Substitutions in a minibinder against VHS1019 protein

The target is VHS1019 protein, with the sequence: MQTLNEAVSEAVQELSVTKTRLELIHQLGKTCPTLSTPTATRVMAQGEADLFEALNALRANQYDAAAVKLNDVITKVNYLSDTLANSLNPVLQPGEEFASSLKNMIYSVRRDLARSHTNAREYGARLQ

The starting binder is: VSRENWRPLTPAGRRIVRQAIAILEKLIRELEEAEARGEGTRESRQLLREVKRMARYLKDRLA

The two are predicted to dock like this:
Amino acid sequence: MQTLNEAVSEAVQELSVTKTRLELIHQLGKTCPTLSTPTATRVMAQGEADLFEALNALRANQYDAAAVKLNDVITKVNYLSDTLANSLNPVLQPGEEFASSLKNMIYSVRRDLARSHTNAREYGARLQ
Amino acid sequence: VSRENWRPLTPAGRRIVRQAIAILEKLIRELEEAEARGEGTRESRQLLREVKRMARYLKDRLA
């Protein structure tokens, strides 16, 4: 059975890798017309900043603040996911491993953020 | 006749693929350095495997 401190430490490690995946999506997006627009670039940068703040909040045991920031990141990743779903970008064509890997990373980031948000709410509830 | 759905890369496409490889190789170095410092996790090692696979695929496209 995990203590709260152990659960939070593991969550910080997982979220740190999620932040790295978002940063990679951002950098690879520079090679992709769909993800290199000014709007998409700003959304990714804002998502990275929000995720950094969520990590800082978790490390400071500020779980409600972390949950707010995680929800902000989720909104931005939903934008990226929707943008890809409507894209005709050749890099994202079916059958190409690179395009499939990029989509999978975005879906994985979204899934991991949703889990992290739920966990932050539960950590906060344990303290109340 | 080549593989179904295969399209040769244009000169612009080759430049894009080289840029993507450079991005991936930079991250590979950073992840390997973190592993050497004892900072690796199950999640970061999985990411390292994924980015290496992507870089290999793209290098094969250039060959």
């Amino acid at each position: 059975m995990q203590t709260l401190n152990e659960a939070v430490s593991e969550a910080v490690q997982e979220l740190s890798v999620t932040k790295t995946r978002l940063e990679l999506i951002h950098q690879l997006g520079k090679t992709c017309p769909t993800l290199s627009t000014p709007t998409a670039t700003r959304v990714m940068a804002q998502g990275e900043a929000d995720l950094f703040e969520a990590l800082n909040a978790l490390r400071a045991n500020q779980y409600d603040a972390a949950a707010v920031k995680l929800n902000d990141v989720i909104t931005k990743v939903n934008y990226l996911s929707d943008t890809l779903a409507n894209s005709l970008n050749p890099v994202l064509q079916p059958g190409e491993e690179f395009a499939s890997s990029l989509k999978n990373m975005i879906y994985s980031v979204r899934r991991d953020l949703a889990r992290s948000h739920t966990n932050a709410r539960e950590y906060g509830a344990r303290l109340q | 006749v080549s593989r179904e759905n295969w399209r040769p890369l244009t000169p612009a496409g080759r430049r894009i693929v080289r840029q993507a490889i450079a991005i991936l190789e930079k991250l590979i170095r950073e992840l390997e350095e973190a592993e050497a410092r004892g900072e690796g996790t199950r999640e970061s090692r999985q990411l390292l495997r994924e980015v290496k696979r992507m870089a290999r695929y793209l290098k094969d496209r250039l060959a």

All structures and binding effects described here come from computation, and none has been measured.

Trial 1 makes S44→F and M54→Y in the binder's second helix. S44 only grazes the target's V17, while M54 rests against its S101 and M105. Predicted affinity is severely compromised. No reliable placement of the binder emerges, so there are no new contacts to read. A rigid ring may fit poorly where flexible methionine lay, but either substitution could be responsible.

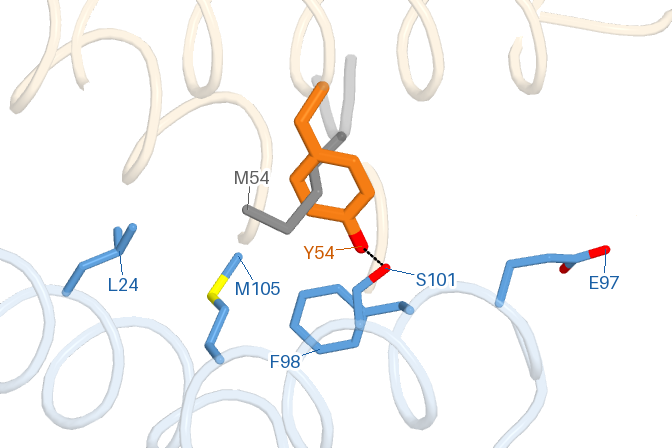
M54→Y near the target's L24, E97, F98, S101 and M105, with the old side chain gray, the new one orange and target residues blue. These views use one predicted model apiece and draw its polar contacts as dashes; the text goes by what most predictions agree on, which may be fewer bonds.

Trial 2 pairs I23→S with E43→D. In the parent, I23 on the first helix lies against the target's Q27 and L28, and E43 meets its V17 and like-charged E14. Honestly, this mutant looks like a big step backward in the prediction. The docking becomes uncertain. Serine gives up hydrophobic surface, and aspartate keeps the negative charge with less reach, so both are suspects.

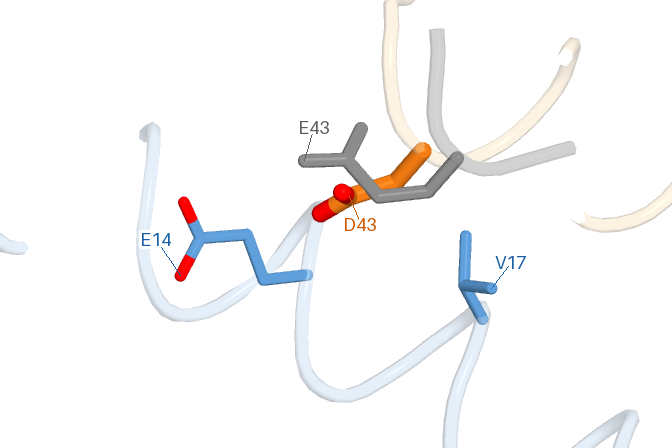
E43→D beside the target's E14 and V17.

Trial 3 combines E43→K with E50→V, changing the glutamate near the target's E14 and the one that forms a salt bridge with its R21. The modelled complex appears far less stable than the parent's and has no dependable arrangement. Lysine ought to suit an acidic neighbor, so I suspect the lost salt bridge, though the pairing leaves that open.

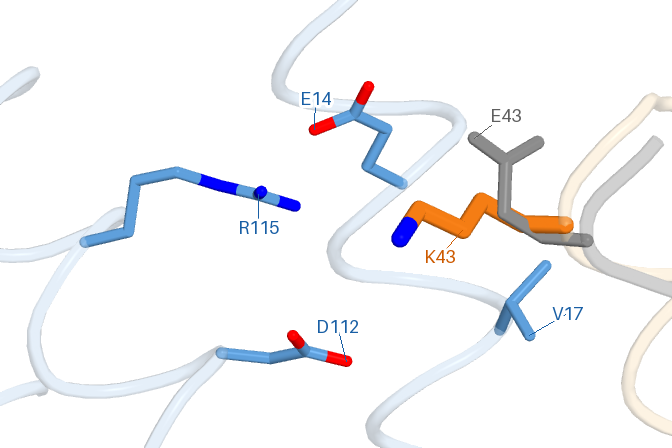
E43→K with the target's E14, V17, D112 and R115.

Trial 4 is I16→T, at a first-helix position that leans on the target's T31. When you put it into the binder, predicted affinity rises, and this design becomes the parent. The binder shifts, and T16 reaches the target's L92 as well as T31. The smaller side chain may let the helix settle differently here.

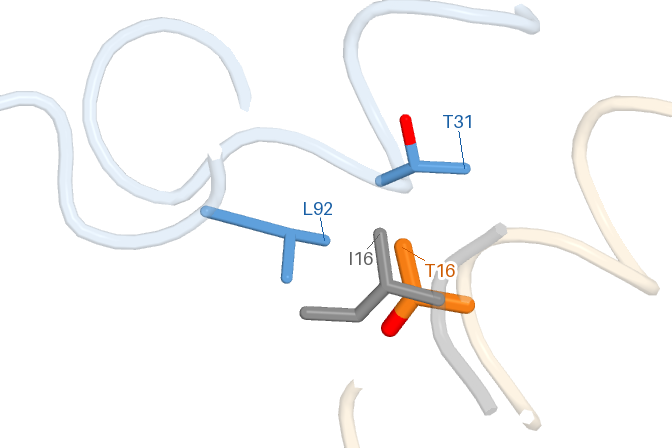
I16→T with the target's T31 and L92.

Trial 5 brings A20→G and L24→F. The binder's A20 brushes the target's L28 and T31, and its L24 sits against that same L28. Carrying both, the binder is expected to attach much less firmly. F24 touches the target's L24 and L28 and G20 skims L28 and F98, but the binder moves and its M54 leaves the target's S101. The ring may act as a wedge, and glycine may weaken the helix.

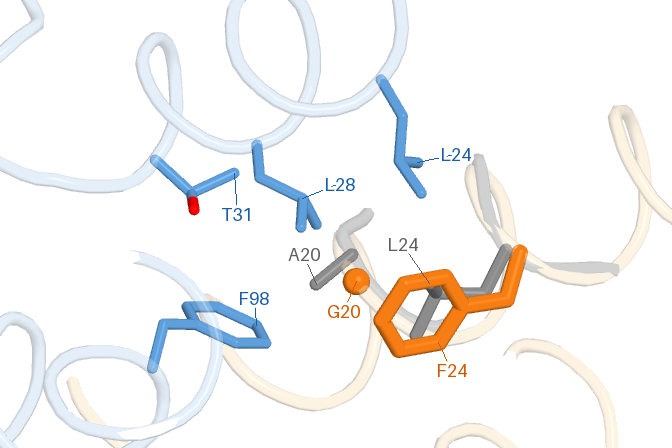
L24→F and A20→G among the target's L24, L28, T31 and F98.

Trial 6 makes L47→F and M54→A. L47 lies over the target's T20 and R21, and M54 over its F98, S101 and M105. Computed affinity drops sharply, and the model cannot place the binder with confidence. Crowding at 47 or a hollow at 54 could each spoil the second helix's fit.

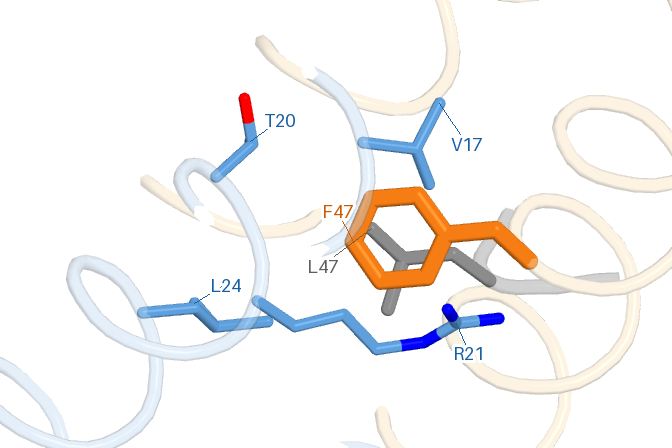
L47→F near the target's V17, T20, R21 and L24.

Trial 7 tries Q19→M with E50→L. Q19 hardly reaches the target's T31, whereas E50 pairs with its R21. The mutant looks like a major step backward in predicted binding. Again no trustworthy complex forms. Leucine cannot balance arginine's charge, and since Q19 is peripheral, suspicion falls mainly on position 50.

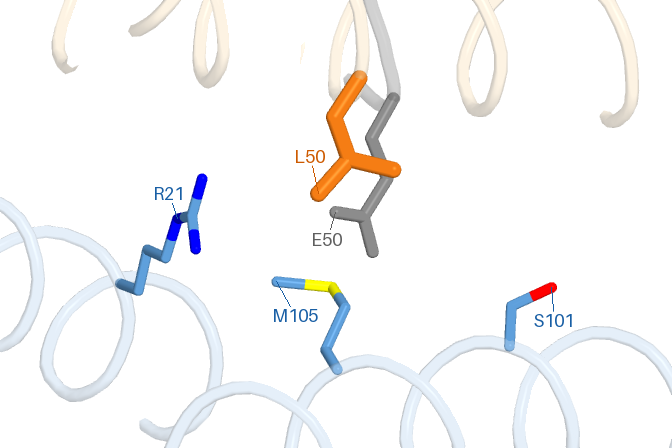
E50→L with the target's R21, S101 and M105.

Trial 8 introduces T41→H, in the loop before the second helix, and E43→Y. T41 grazes the target's Q13 and V17, and E43 sits against its V17 and acidic E14. The modelled complex appears more stable than the parent's, and both substitutions carry forward. H41 settles against the target's Q13, Y43 spreads across E10, Q13, E14 and V17, and the binder's Y57 gains a hydrogen bond to the target's E97. Tyrosine probably helps by removing charge repulsion and covering more of the helix, though this trial cannot divide the credit.

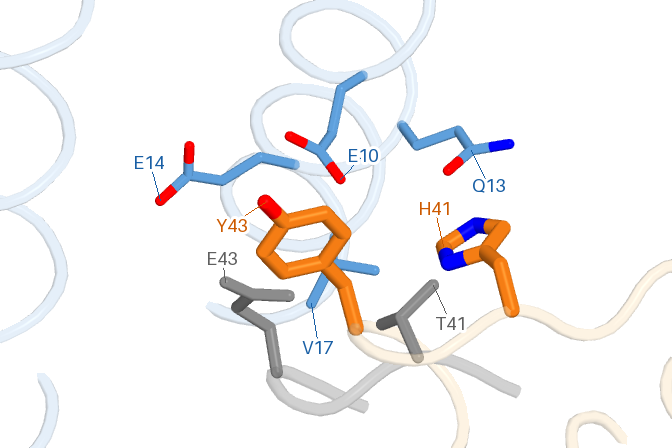
E43→Y and T41→H against the target's E10, Q13, E14 and V17.

Trial 9 makes L9→F and R42→K. L9, in a binder loop, skims the target's Q93, and R42 forms a salt bridge with its E10. With these in place, predicted affinity holds, and the parent stays. F9 lies on the target's P94 and G95, and K42 keeps the bridge. Extra contact with that loop seems to be worth little.

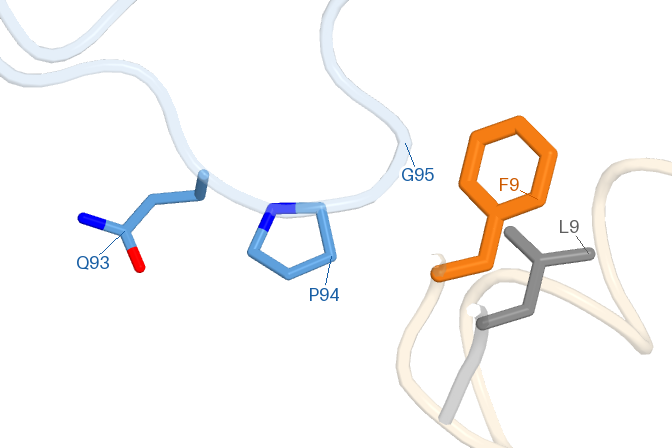
L9→F by the target's Q93, P94 and G95.

Trial 10 combines V17→M and I23→F. The binder's V17 has no consistent partner on the target, while I23 meets the target's Q27 and L28. This binder is predicted to attach far less firmly. F23 trades L28 for the target's L24, and M17 just reaches E97. The binder's R61 gains a salt bridge to that glutamate, but Y57 loses its hydrogen bond there and M54 leaves the target's S101. The ring plausibly disturbs how both helices sit, although M17 may contribute.

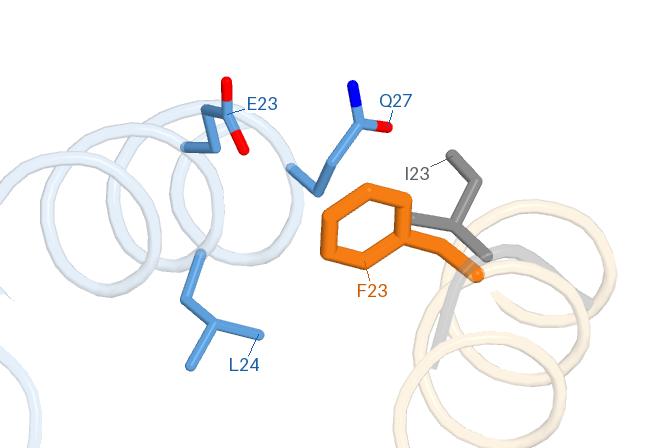
I23→F with the target's E23, L24 and Q27, the old binder superimposed on the new pose.

Trial 11 is G13→Y with S44→M. G13 makes no lasting target contact, and S44 brushes the target's V17. Predicted affinity is essentially unaltered, so neither is kept. Y13 only grazes the target's F98 and M44 its V17, while the binder's R61 bridges to E97. Both positions seem to have room to spare, and that extra salt bridge brings no evident gain.

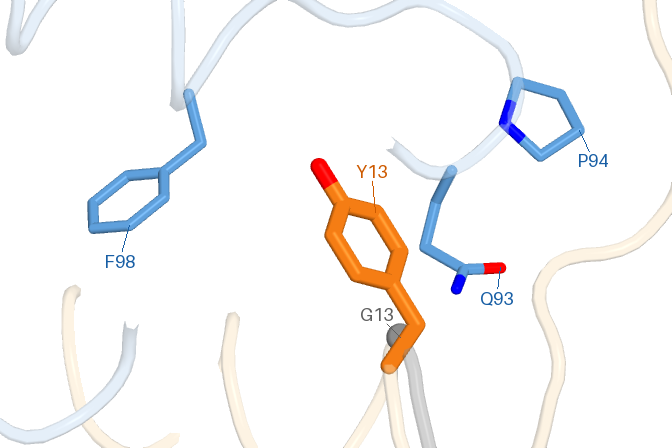
G13→Y near the target's Q93, P94 and F98.

Trial 12 pairs L24→F with L47→M. In this parent the binder's L24 meets the target's L24, and L47 covers its V17, T20 and R21. The modelled mutant looks like a step backward. M47 keeps the same partners and F24 adds the target's L28, but the binder shifts and Y57 loses its hydrogen bond to the target's E97. Both F24 designs move the binder, which suggests the ring is too bulky, though it is never tested alone.

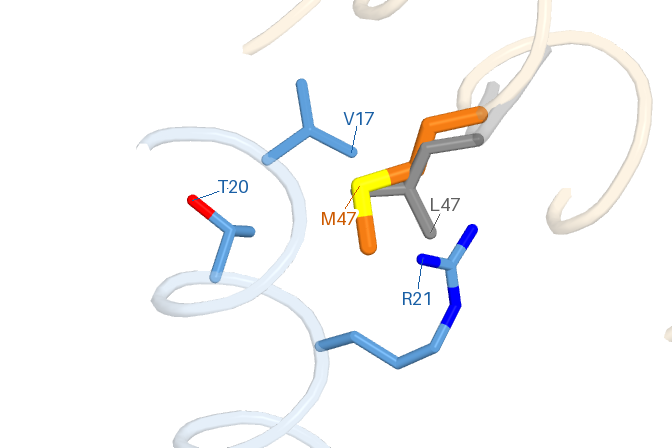
L47→M over the target's V17, T20 and R21.

Trial 13 is the reversion T16→I, where threonine now only lightly touches the target's T31. The computed complex appears about as stable as the parent's, and T16 stays. Isoleucine restores fuller contact with T31. Threonine's earlier advantage evidently depends on the surrounding design, and the contacts do not explain why.

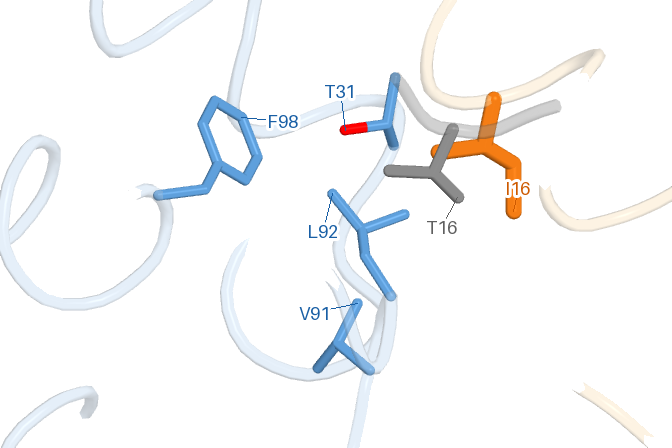
T16→I with the target's T31, V91, L92 and F98.

Trial 14 makes T16→N and E50→L, replacing the light touch on the target's T31 and the salt bridge to its R21. When you put these in, predicted affinity falls steeply. N16 rests on T31 and hydrogen-bonds to its backbone, but L50 scarcely reaches R21 and M54 loses the target's S101. Every design lacking E50 fares badly, with a different companion substitution each time, so the salt bridge very likely matters.

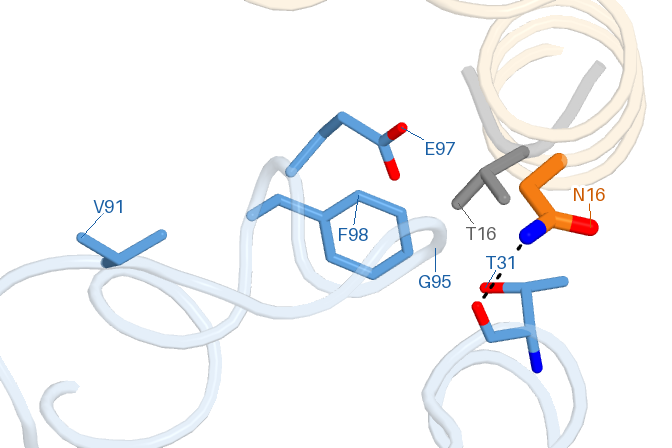
T16→N with the target's T31, V91, G95, E97 and F98.

Trial 15 tests Y43→I alone, at the tyrosine spanning the target's E10, Q13, E14 and V17. Carrying it, the binder is expected to hold on much less firmly. I43 retains E14 and V17 but misses E10 and Q13. Isoleucine is also uncharged, so removing the original repulsion appears insufficient. This patch seems to want tyrosine's reach and broad face.

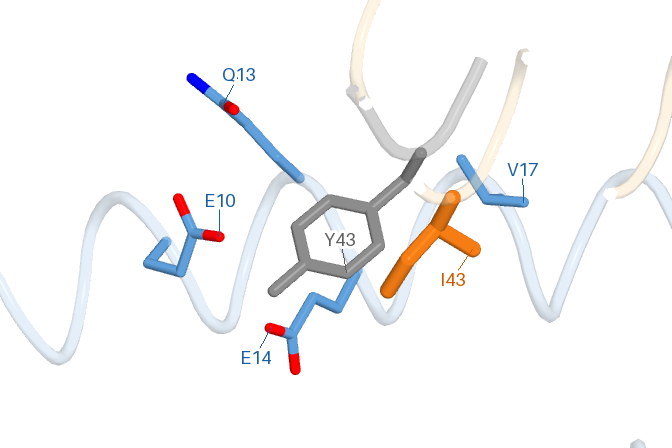
Y43→I beside the target's E10, Q13, E14 and V17.

Trial 16 combines G13→Q with the reversion H41→T. G13 has no regular partner, and H41 lies against the target's Q13. Computed affinity is about unchanged, and the parent stands. T41 still meets that glutamine, while the binder's new Q13 touches the target's P94. Histidine looks dispensable, which points to Y43 as the main source of the gain in trial 8.

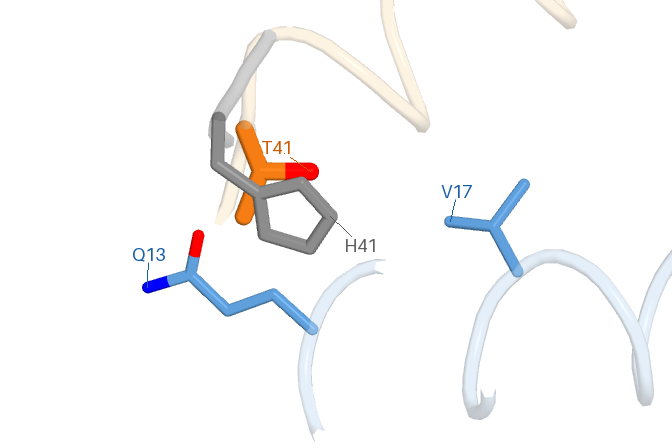
H41→T near the target's Q13 and V17.

Trial 17 brings G13→E and A20→R. G13 is still out of steady contact, and A20 now rests on the target's F98. In the prediction this mutant looks like an improvement, and it becomes the parent. R20 extends along the target's L28, T31 and F98 and hydrogen-bonds to both the side chain and backbone of T31. E13 just brushes the target's V91, and the binder's Y57 gives up a hydrogen bond to E97. Arginine is the likelier contributor, its aliphatic stem suiting the hydrophobic residues and its tip the threonine, but it is not isolated from E13.

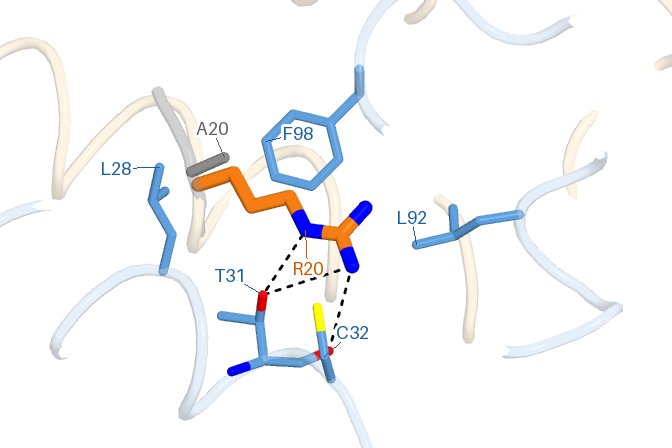
A20→R among the target's L28, T31, C32, L92 and F98.

Trial 18 is R42→N, at the arginine that bridges to the target's E10. The modelled complex appears as stable as the parent's, and R42 is retained. N42 makes no persistent target contact. This salt bridge therefore seems expendable, perhaps because it lies at the edge of the interface, where water competes for both charges.

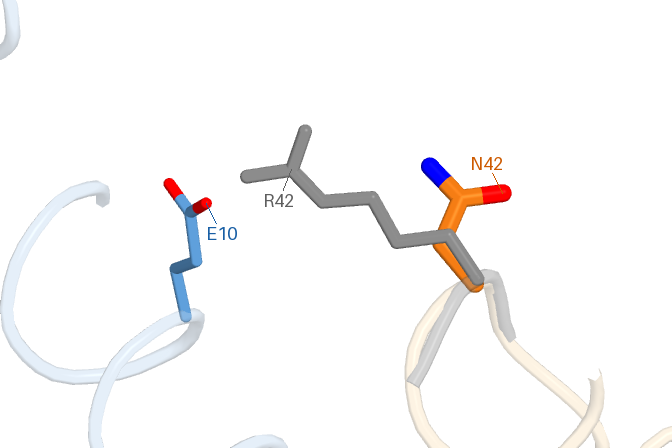
R42→N with the target's E10.

The best design is the one from trial 17, carrying G13→E, I16→T, A20→R, T41→H and E43→Y. It is predicted to bind far better than the starting binder, with a confidently modelled interface. Its sequence is: VSRENWRPLTPAERRTVRQRIAILEKLIRELEEAEARGEGHRYSRQLLREVKRMARYLKDRLA

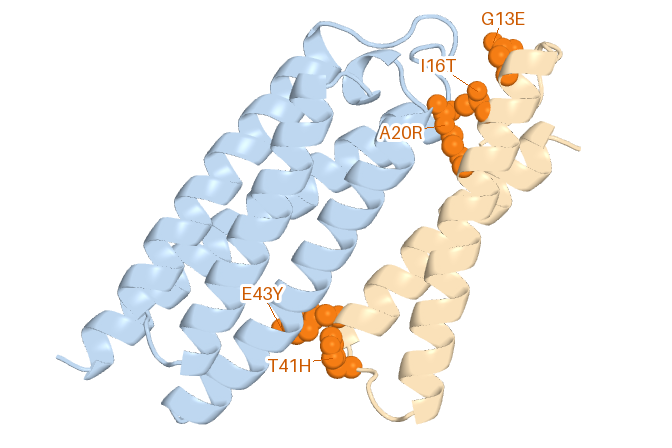
The whole final complex, with the target pale blue, the binder pale orange and side chains that differ from the start as orange spheres.

On the binder's first helix, the predictions favor aliphatic side chains at 23, 24 and 27, lying along the target's T20, L24, Q27 and L28. At 20 they favor a long residue such as arginine, which can cover the target's L28 and F98 and donate hydrogen bonds to T31.

On the second helix they favor tyrosine at 43, which in the final model spans the target's E10 to V17 and hydrogen-bonds to E10. They also favor leucine at 47 over the target's V17, T20 and R21, glutamate at 50 opposite R21, and methionine at 54 against F98, S101 and M105. The binder's Y57 and L58, never varied, complete the interface at the target's E97 and F98.

Binder positions 9, 13, 41, 42 and 44 look more forgiving, and 16 accepts threonine or isoleucine. The clearest things to avoid are a short aliphatic residue at 43 and a hydrophobic one in place of E50. On the less direct evidence of paired substitutions, the predictions also disfavor aromatic rings at 23, 24, 47 and 54, and small side chains at 23 and 54.